A site made mostly of polar loops offers an antibody little to bury. Its serine, threonine, asparagine and aspartate residues are readily solvated, so a binder must repay the hydrogen bonds to water that it displaces while making use of scattered nonpolar side chains. The target here, a BspA family leucine-rich repeat surface protein from Helicobacter, posed this problem. All structures and binding effects were predicted by computation, and none was measured.

Target sequence: MKHKPTNVFELKELVRNEKINLGDIDTSNVGSFGLLFQNSTRKDFSGIETWDTSNVTYMVGTFSGAKHFNQDISS

Starting antibody Fv: VH: QITLKESGPTLVKPTQTLTLTCTFSGFSFSKGGGSISWIRQPPGKALEWLASINSNDKKYNNPSLKSRLTVTKDTSKNQVVLTMTNMDPVDTATYYCARRQNTILAPSYFDVWGQGTLVTVSS VL: DIQMTQSPSSLSTSVGDRVTITCRASQGIRDNLAWYQQKPGKAPKLLIYAATSLESGVASRFSGSGSGTDFTFTISSLQPEDVATYFCQQRQGNDFTFGQGTKLEIK

The two are predicted to dock like this:
Amino acid sequence: MKHKPTNVFELKELVRNEKINLGDIDTSNVGSFGLLFQNSTRKDFSGIETWDTSNVTYMVGTFSGAKHFNQDISS
Amino acid sequence: QITLKESGPTLVKPTQTLTLTCTFSGFSFSKGGGSISWIRQPPGKALEWLASINSNDKKYNNPSLKSRLTVTKDTSKNQVVLTMTNMDPVDTATYYCARRQNTILAPSYFDVWGQGTLVTVSS
Amino acid sequence: DIQMTQSPSSLSTSVGDRVTITCRASQGIRDNLAWYQQKPGKAPKLLIYAATSLESGVASRFSGSGSGTDFTFTISSLQPEDVATYFCQQRQGNDFTFGQGTKLEIK
Repeated sequence: MKHKPTNVFELKELVRNEKINLGDIDTSNVGSFGLLFQNSTRKDFSGIETWDTSNVTYMVGTFSGAKHFNQDISS
Repeated sequence: QITLKESGPTLVKPTQTLTLTCTFSGFSFSKGGGSISWIRQPPGKALEWLASINSNDKKYNNPSLKSRLTVTKDTSKNQVVLTMTNMDPVDTATYYCARRQNTILAPSYFDVWGQGTLVTVSS
Repeated sequence: DIQMTQSPSSLSTSVGDRVTITCRASQGIRDNLAWYQQKPGKAPKLLIYAATSLESGVASRFSGSGSGTDFTFTISSLQPEDVATYFCQQRQGNDFTFGQGTKLEIK
């Protein structure tokens, strides 16, 4: 993997760059996904399924306002 | 359907090394995410987490037992192996393996458990 | 190391009664808490995750509340099949500790 962020701030900068493939990001050392994709205009979320969230303890608003995130989540 | 099953010896003598295997089906480490953890429960007592191994081969051991524990995986066999050295009668417990999904799409809690295997440490 | 303290250690009550079990963390853990049910000789079963969220396939009479250090597990109307030991578990990344459990019986 090309990118190895260590905090949510570094990760946010990476995911806001729509030219970066999400599958090239090693998330295993990130502890928070708070507001990660807030109001994101990103259209391609492929590769996100490979993200390791084992150290994540905070995910409030991860996809809040993400226009193109197509998750069929039945609550 | 996801299943986990523990296998290994049920009787071990003091000072011997315990080796337990967790065989799983219905999910794959090769697709990212997920971890298998070993958790034990002495008779009538609380559960105690022992060790975890993630799909990316990151390993975590309970600090109180760190030097005694080794956890490895063989993704071609869908197996996770726990090795615990220098067994003592106080280590008598039911040993479980349990799955935790470590992906952005799934909650990261022990959602699938094996049936457990009782390991008795006695001379 | 985060310690989890449950109360009460045992409880005997009648079918149809409301059951409340509490769990206290030695330090703040936000909503990083789960509740499990364990019947004798069986593996634990996840009921509640993220303090308040009901696991798929779990009956709606089970619920959880709380955040920070103080958490509550509730059975709104006890059924005979709910006889079990219940315990909480915190997760702080890959650091897990369990409460000692509450043994629930029917009078």

Binder residues are marked HC (heavy chain) or LC (light chain), and unmarked residues belong to the target. Numbering is sequential along each chain. Each round was compared with the parent, the best design up to that point.

## Round 1: CDR-H3 and CDR-L1

In summary, HC T103Q + HC I104H + LC R30S was a predicted setback. Neither the starting design nor the variant could be placed reliably on the target, so no contacts explained the difference. The starting design remained the parent.

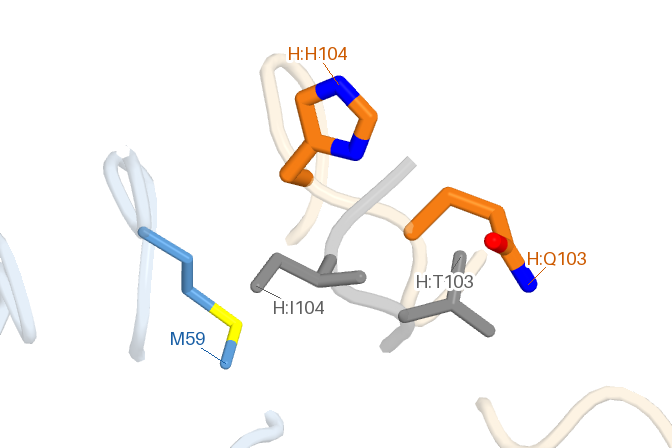
HC I104H and HC T103Q near target M59, with the old binder laid onto the new pose, old side chains in gray, new ones in orange and target residues in blue. The close-ups each come from a single predicted structure, whose polar contacts are dashed; some don't hold up in repeat predictions, and the text doesn't count them.

## Round 2: CDR-H3

Predicted binding after HC N102I was much stronger. A well-defined pose appeared, in which HC I102 packed against target S54 and used its backbone to hydrogen-bond with T53, including a main-chain pairing. The branched, nonpolar side chain may have favored a loop shape that presented this backbone to the target. The variant became the parent.

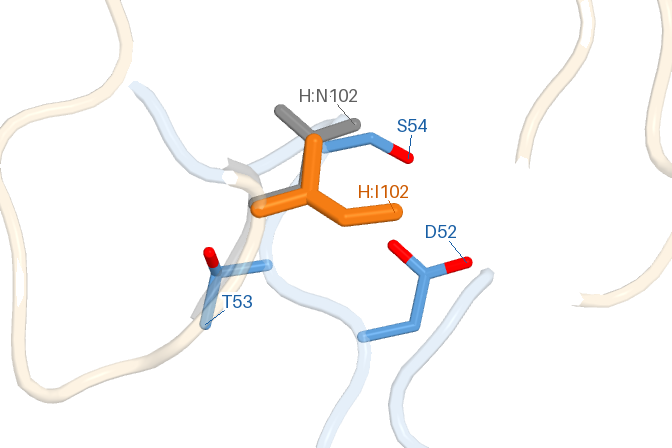
HC N102I beside target D52, T53 and S54.

## Round 3: CDR-H2 and CDR-L3

The computed verdict on HC Y60H + LC R91W was sharply reduced binding. In the parent, HC Y60 hydrogen-bonded to target N55, and LC R91 to the backbone of V56. The variant had no dependable pose. Histidine lacks the reach of tyrosine, and tryptophan lacks the flexible donor group of arginine, so either mutation could have been responsible.

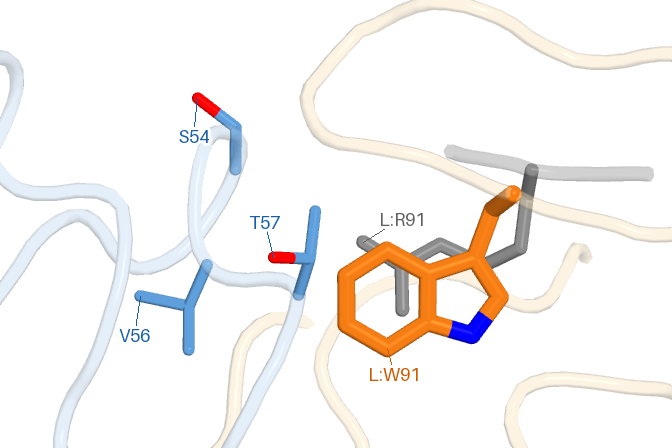
LC R91W beside target S54, V56 and T57.

## Round 4: CDR-L1

For LC N32L, the predicted outcome was a loss of affinity. Leucine still rested against target T57 but could not make asparagine's hydrogen bond to its backbone. LC R30 picked up a bond to that backbone, while HC R100 lost contact with S54. The substitute bond apparently did not compensate, and the parent was kept.

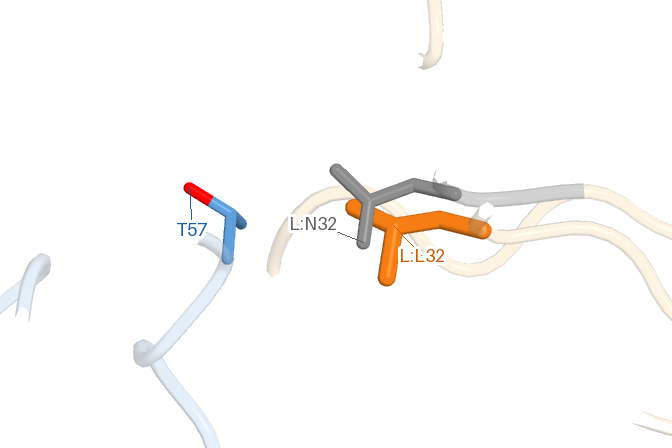
LC N32L next to target T57.

## Round 5: CDR-H2 and CDR-L3

HC N54V + HC Y60E + LC N94D amounted to a large predicted setback. HC N54 had hydrogen-bonded to target S54, and both HC Y60 and LC N94 to N55. The variant's position was uncertain. Removing donors and adding carboxylates near a loop carrying target D52 was plausibly unfavorable, although the individual effects were not separable.

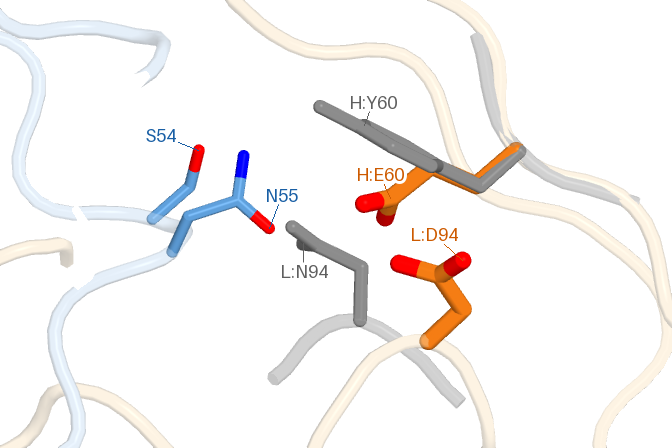
LC N94D and HC Y60E near target S54 and N55, with the variant laid onto the parent's pose.

## Round 6: CDR-H1

Modelled binding after HC G33P was about the same. Glycine had made no persistent contact, whereas proline lay against target T50 and D52. HC L105 also gained contact with E49, and HC K58 lost its packing against S28. The added contacts brought no evident net benefit, and the proline was not carried forward.

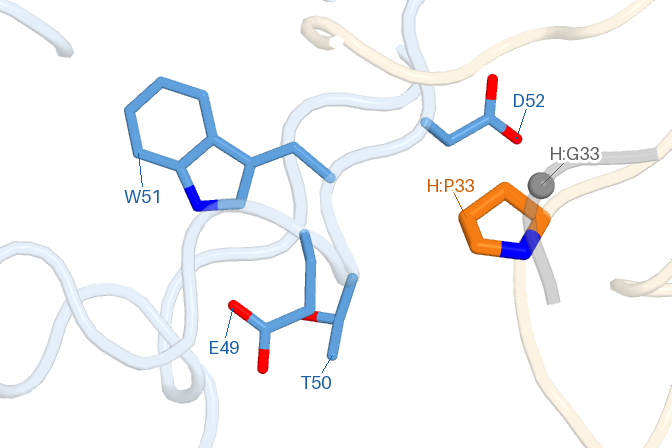
HC G33P alongside target E49, T50, W51 and D52.

## Round 7: CDR-H3

The predicted verdict on HC Q101N + HC I102F + HC T103S was improved binding. HC F102 lay against target D52 and S54 but gave up the backbone bonds to T53. HC S103 preserved its predecessor's backbone bond to T53, and HC position 101 made no lasting contact in either form.

Elsewhere, HC I104 moved from target F33 to F69 and S74, and HC N56 gained packing against D52. HC K58 lost a bond to N29, and HC R100 lost contact with S54. No single mutation could be credited for this rearrangement, and all three entered the new parent.

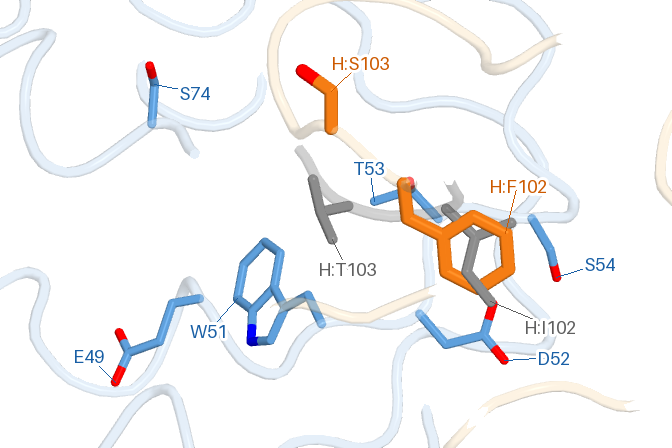
HC I102F and HC T103S with target E49, W51, D52, T53, S54 and S74.

## Round 8: CDR-H1, CDR-H3 and CDR-L1

For HC K31E + HC F102L + LC R30N, the prediction was a large loss of affinity. HC K31 had only grazed target E49, while HC F102 covered D52 and S54, and LC R30 leaned on Y58. No reliable pose remained. Charge repulsion near E49 or reduced packing by the smaller side chains could have contributed.

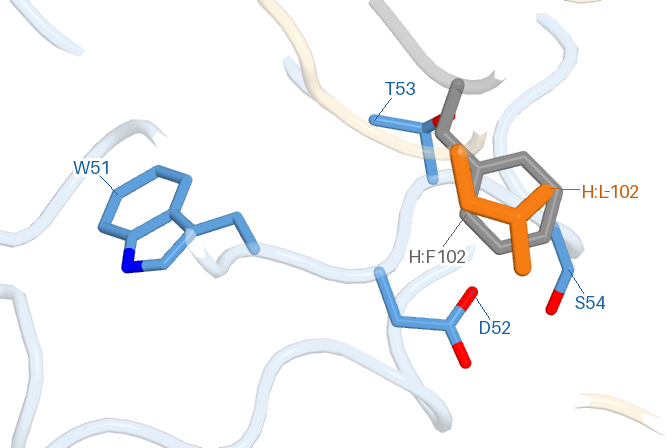
HC F102L beside target W51, D52, T53 and S54.

## Round 9: CDR-H3 and CDR-L1

Taken together, HC F102L + HC P107E + LC R30Y was a major computed setback. Besides altering the residues facing target D52, S54 and Y58, it removed a proline that had packed against T57 and M59, and the pose became unresolved. Glutamate may have loosened the loop or placed a charge against methionine. HC F102L was shared with round 8, but neither round isolated it.

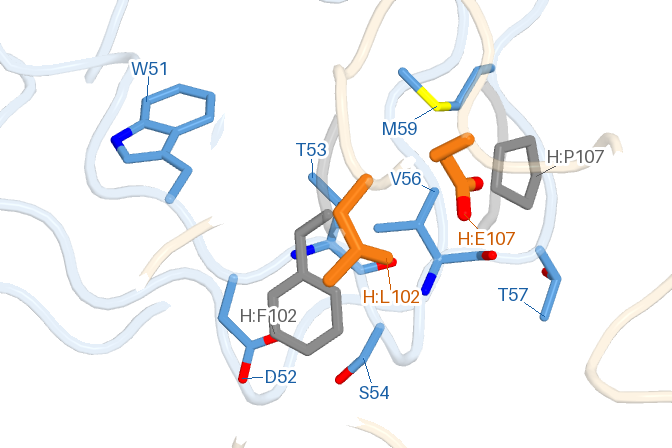
HC P107E and HC F102L with target W51 to S54, V56, T57 and M59.

## Round 10: CDR-H2, CDR-H3 and CDR-L3

Binding after HC N54H + HC L105F + LC Q92K was predicted to be much weaker. HC N54 had hydrogen-bonded to target D52 and S54, HC L105 had contacted F63 and S74, and LC Q92 had brushed T57. The variant could not be positioned with confidence. The larger rings may have fitted poorly where asparagine and leucine already met the target.

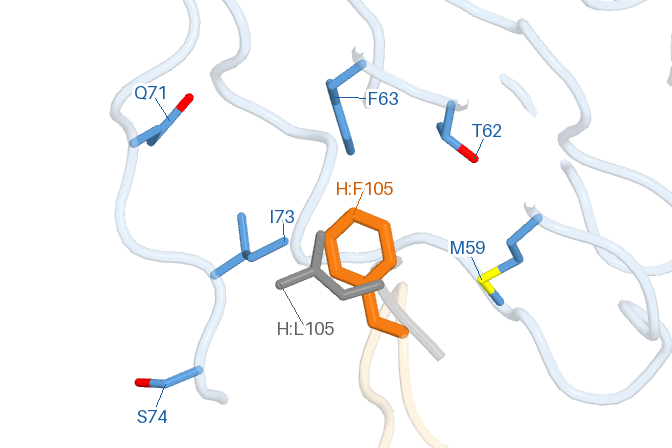
HC L105F among target M59, T62, F63, Q71, I73 and S74.

## Round 11: CDR-H1, CDR-H2 and CDR-L3

The modelled verdict on HC G32Q + HC Y60N + LC N94H was greatly reduced binding. HC G32 and HC Y60 made only marginal contacts in this parent, whereas LC N94 hydrogen-bonded to target S54 and N55. That made LC N94H a natural suspect, although the variant had no clear pose and replacing glycine could also have strained CDR-H1.

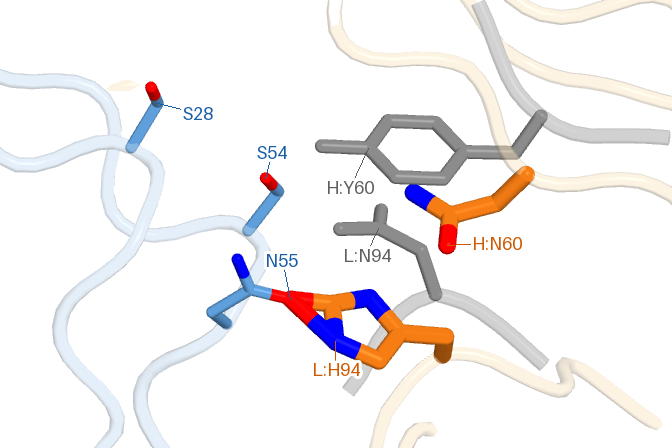
LC N94H and HC Y60N near target S28, S54 and N55.

## Round 12: CDR-H2 and CDR-L1

The expected outcome of HC N56P + LC N32L was a steep loss of affinity. The parent's asparagines had hydrogen-bonded to target D52 and the T57 backbone, respectively. Neither replacement side chain can do so, and no convincing pose emerged. LC N32L alone had cost less in an earlier parent, suggesting that the proline added to the damage.

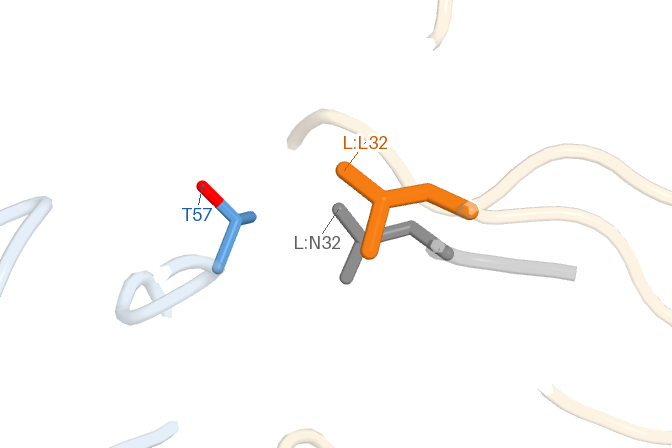
LC N32L beside target T57.

## Round 13: CDR-H1, CDR-H3 and CDR-L3

Overall, HC G33P + HC L105D + LC R91D was a severe predicted setback. HC L105 had packed against target F63 and S74, and LC R91 had bonded to the backbone of S54 and V56. The variant lacked a defined pose. Since HC G33P had been neutral earlier, the aspartates were the likelier causes: a carboxylate suits neither an aromatic surface nor backbone carbonyls.

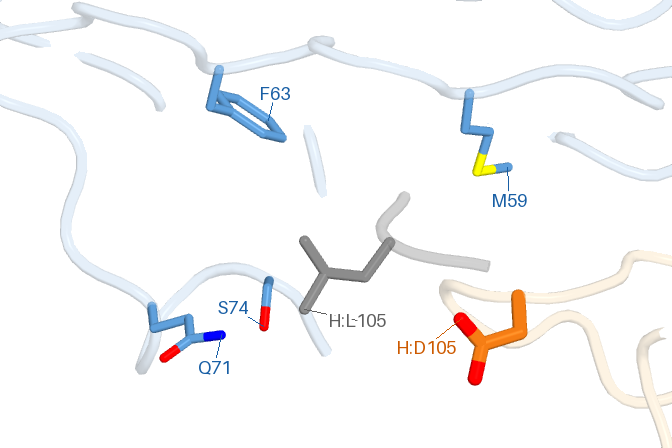
HC L105D near target M59, F63, Q71 and S74, with the variant laid onto the parent's pose.

## Round 14: CDR-H3 and CDR-L1

Computed binding after HC F102M + LC N32D was far weaker. The original residues had supplied packing against target D52 and S54 and a bond to the T57 backbone, and the variant found no trustworthy placement. Aspartate keeps the shape of asparagine but lacks its side-chain donor, which may have mattered, as may the flexibility of methionine. The round 7 design remained the parent.

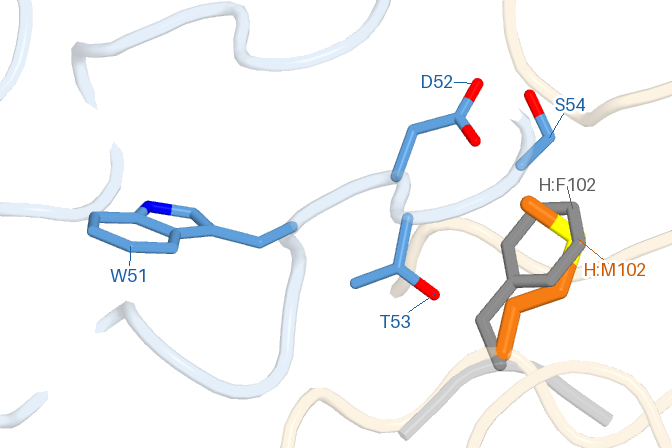
HC F102M beside target W51, D52, T53 and S54.

## Round 15: CDR-H3

The verdict on HC F102I + HC S108K was improved predicted binding. Isoleucine retained the packing against target D52 and S54 and restored the backbone bonds to T53. HC S108 had made no stable contact, but the longer lysine reached T53, both hydrogen-bonding to it and lying against it.

HC I104 shifted from target F69 and S74 to F33 and W51, HC Y60 regained its bond to N55, and HC L105 left F63. Fuller engagement of T53 plausibly explained the gain, though the mutations were not tested separately. Both were carried forward.

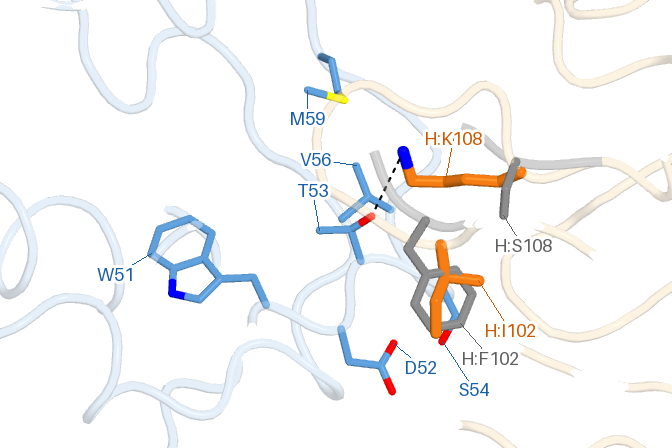
HC F102I and HC S108K with target W51 to S54, V56 and M59.

## Round 16: CDR-H3 and CDR-L3

For HC I102Q + HC I104W + LC N94L, the predicted outcome was a large loss of affinity. HC I102 had held target D52 to S54, HC I104 had nestled among F33, I48, W51, T53 and F63, and LC N94 had bonded to S54 and N55. The pose was no longer credible. Tryptophan may have been too bulky, leucine lacked the hydrogen-bonding amide, and glutamine resembled the starting asparagine at HC position 102.

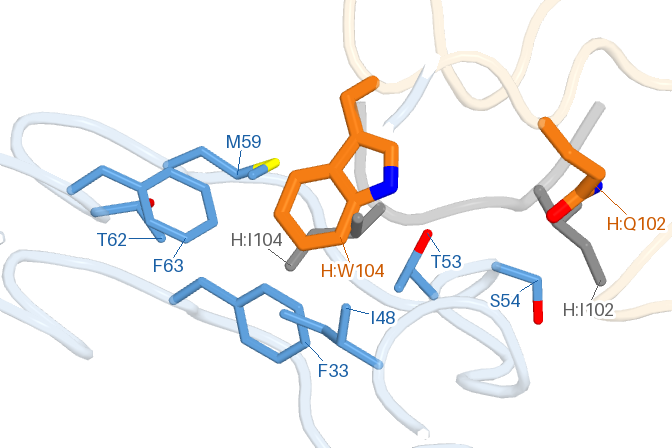
HC I104W and HC I102Q among target F33, I48, T53, S54, M59, T62 and F63, with the variant laid onto the parent's pose.

## Final design and site preferences

The round 15 design ranked best, with predicted binding far above that of the start. It differed from the start by HC Q101N + HC N102I + HC T103S + HC S108K, all in CDR-H3.

Final antibody Fv: VH: QITLKESGPTLVKPTQTLTLTCTFSGFSFSKGGGSISWIRQPPGKALEWLASINSNDKKYNNPSLKSRLTVTKDTSKNQVVLTMTNMDPVDTATYYCARRNISILAPKYFDVWGQGTLVTVSS VL: DIQMTQSPSSLSTSVGDRVTITCRASQGIRDNLAWYQQKPGKAPKLLIYAATSLESGVASRFSGSGSGTDFTFTISSLQPEDVATYFCQQRQGNDFTFGQGTKLEIK

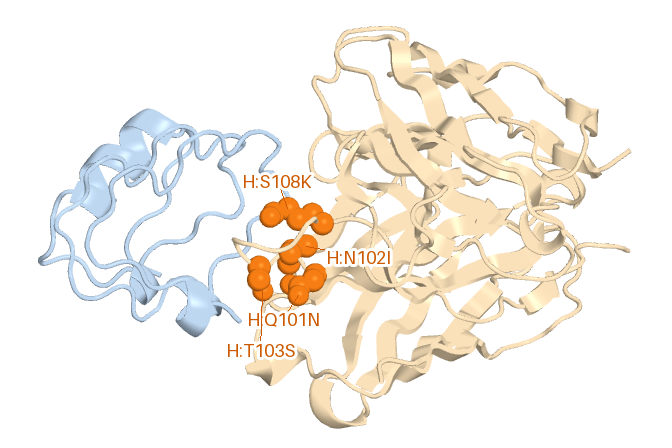
The whole final complex, with the target in pale blue, the binder in pale orange and side chains that differ from the start as orange spheres.

The predictions favored a binder that gripped the target loop from D52 to Y58, particularly through its backbone. Isoleucine at HC position 102 had the clearest support, pairing its main chain with T53 alongside contacts from the HC S103 backbone and the long HC K108 side chain. Phenylalanine was also accommodated there, whereas leucine, methionine and glutamine appeared only in unfavorable combinations. Nearby, aliphatic HC I104 met the hydrophobic patch of F33, I48, W51 and F63.

Around this center, the predictions favored hydrogen-bond donors: HC N54 and HC N56 at D52, HC K58 at S28, HC Y60 and LC N94 at N55, LC R91 at the S54 and V56 backbone, and LC N32 at the T57 backbone. LC R30 added packing against Y58. The predictions argued against replacing such donors with nonpolar or acidic side chains, and against placing charges or larger rings at the nonpolar contacts of CDR-H3. Of these cautions, only the one against LC N32L rested on a mutation tested alone.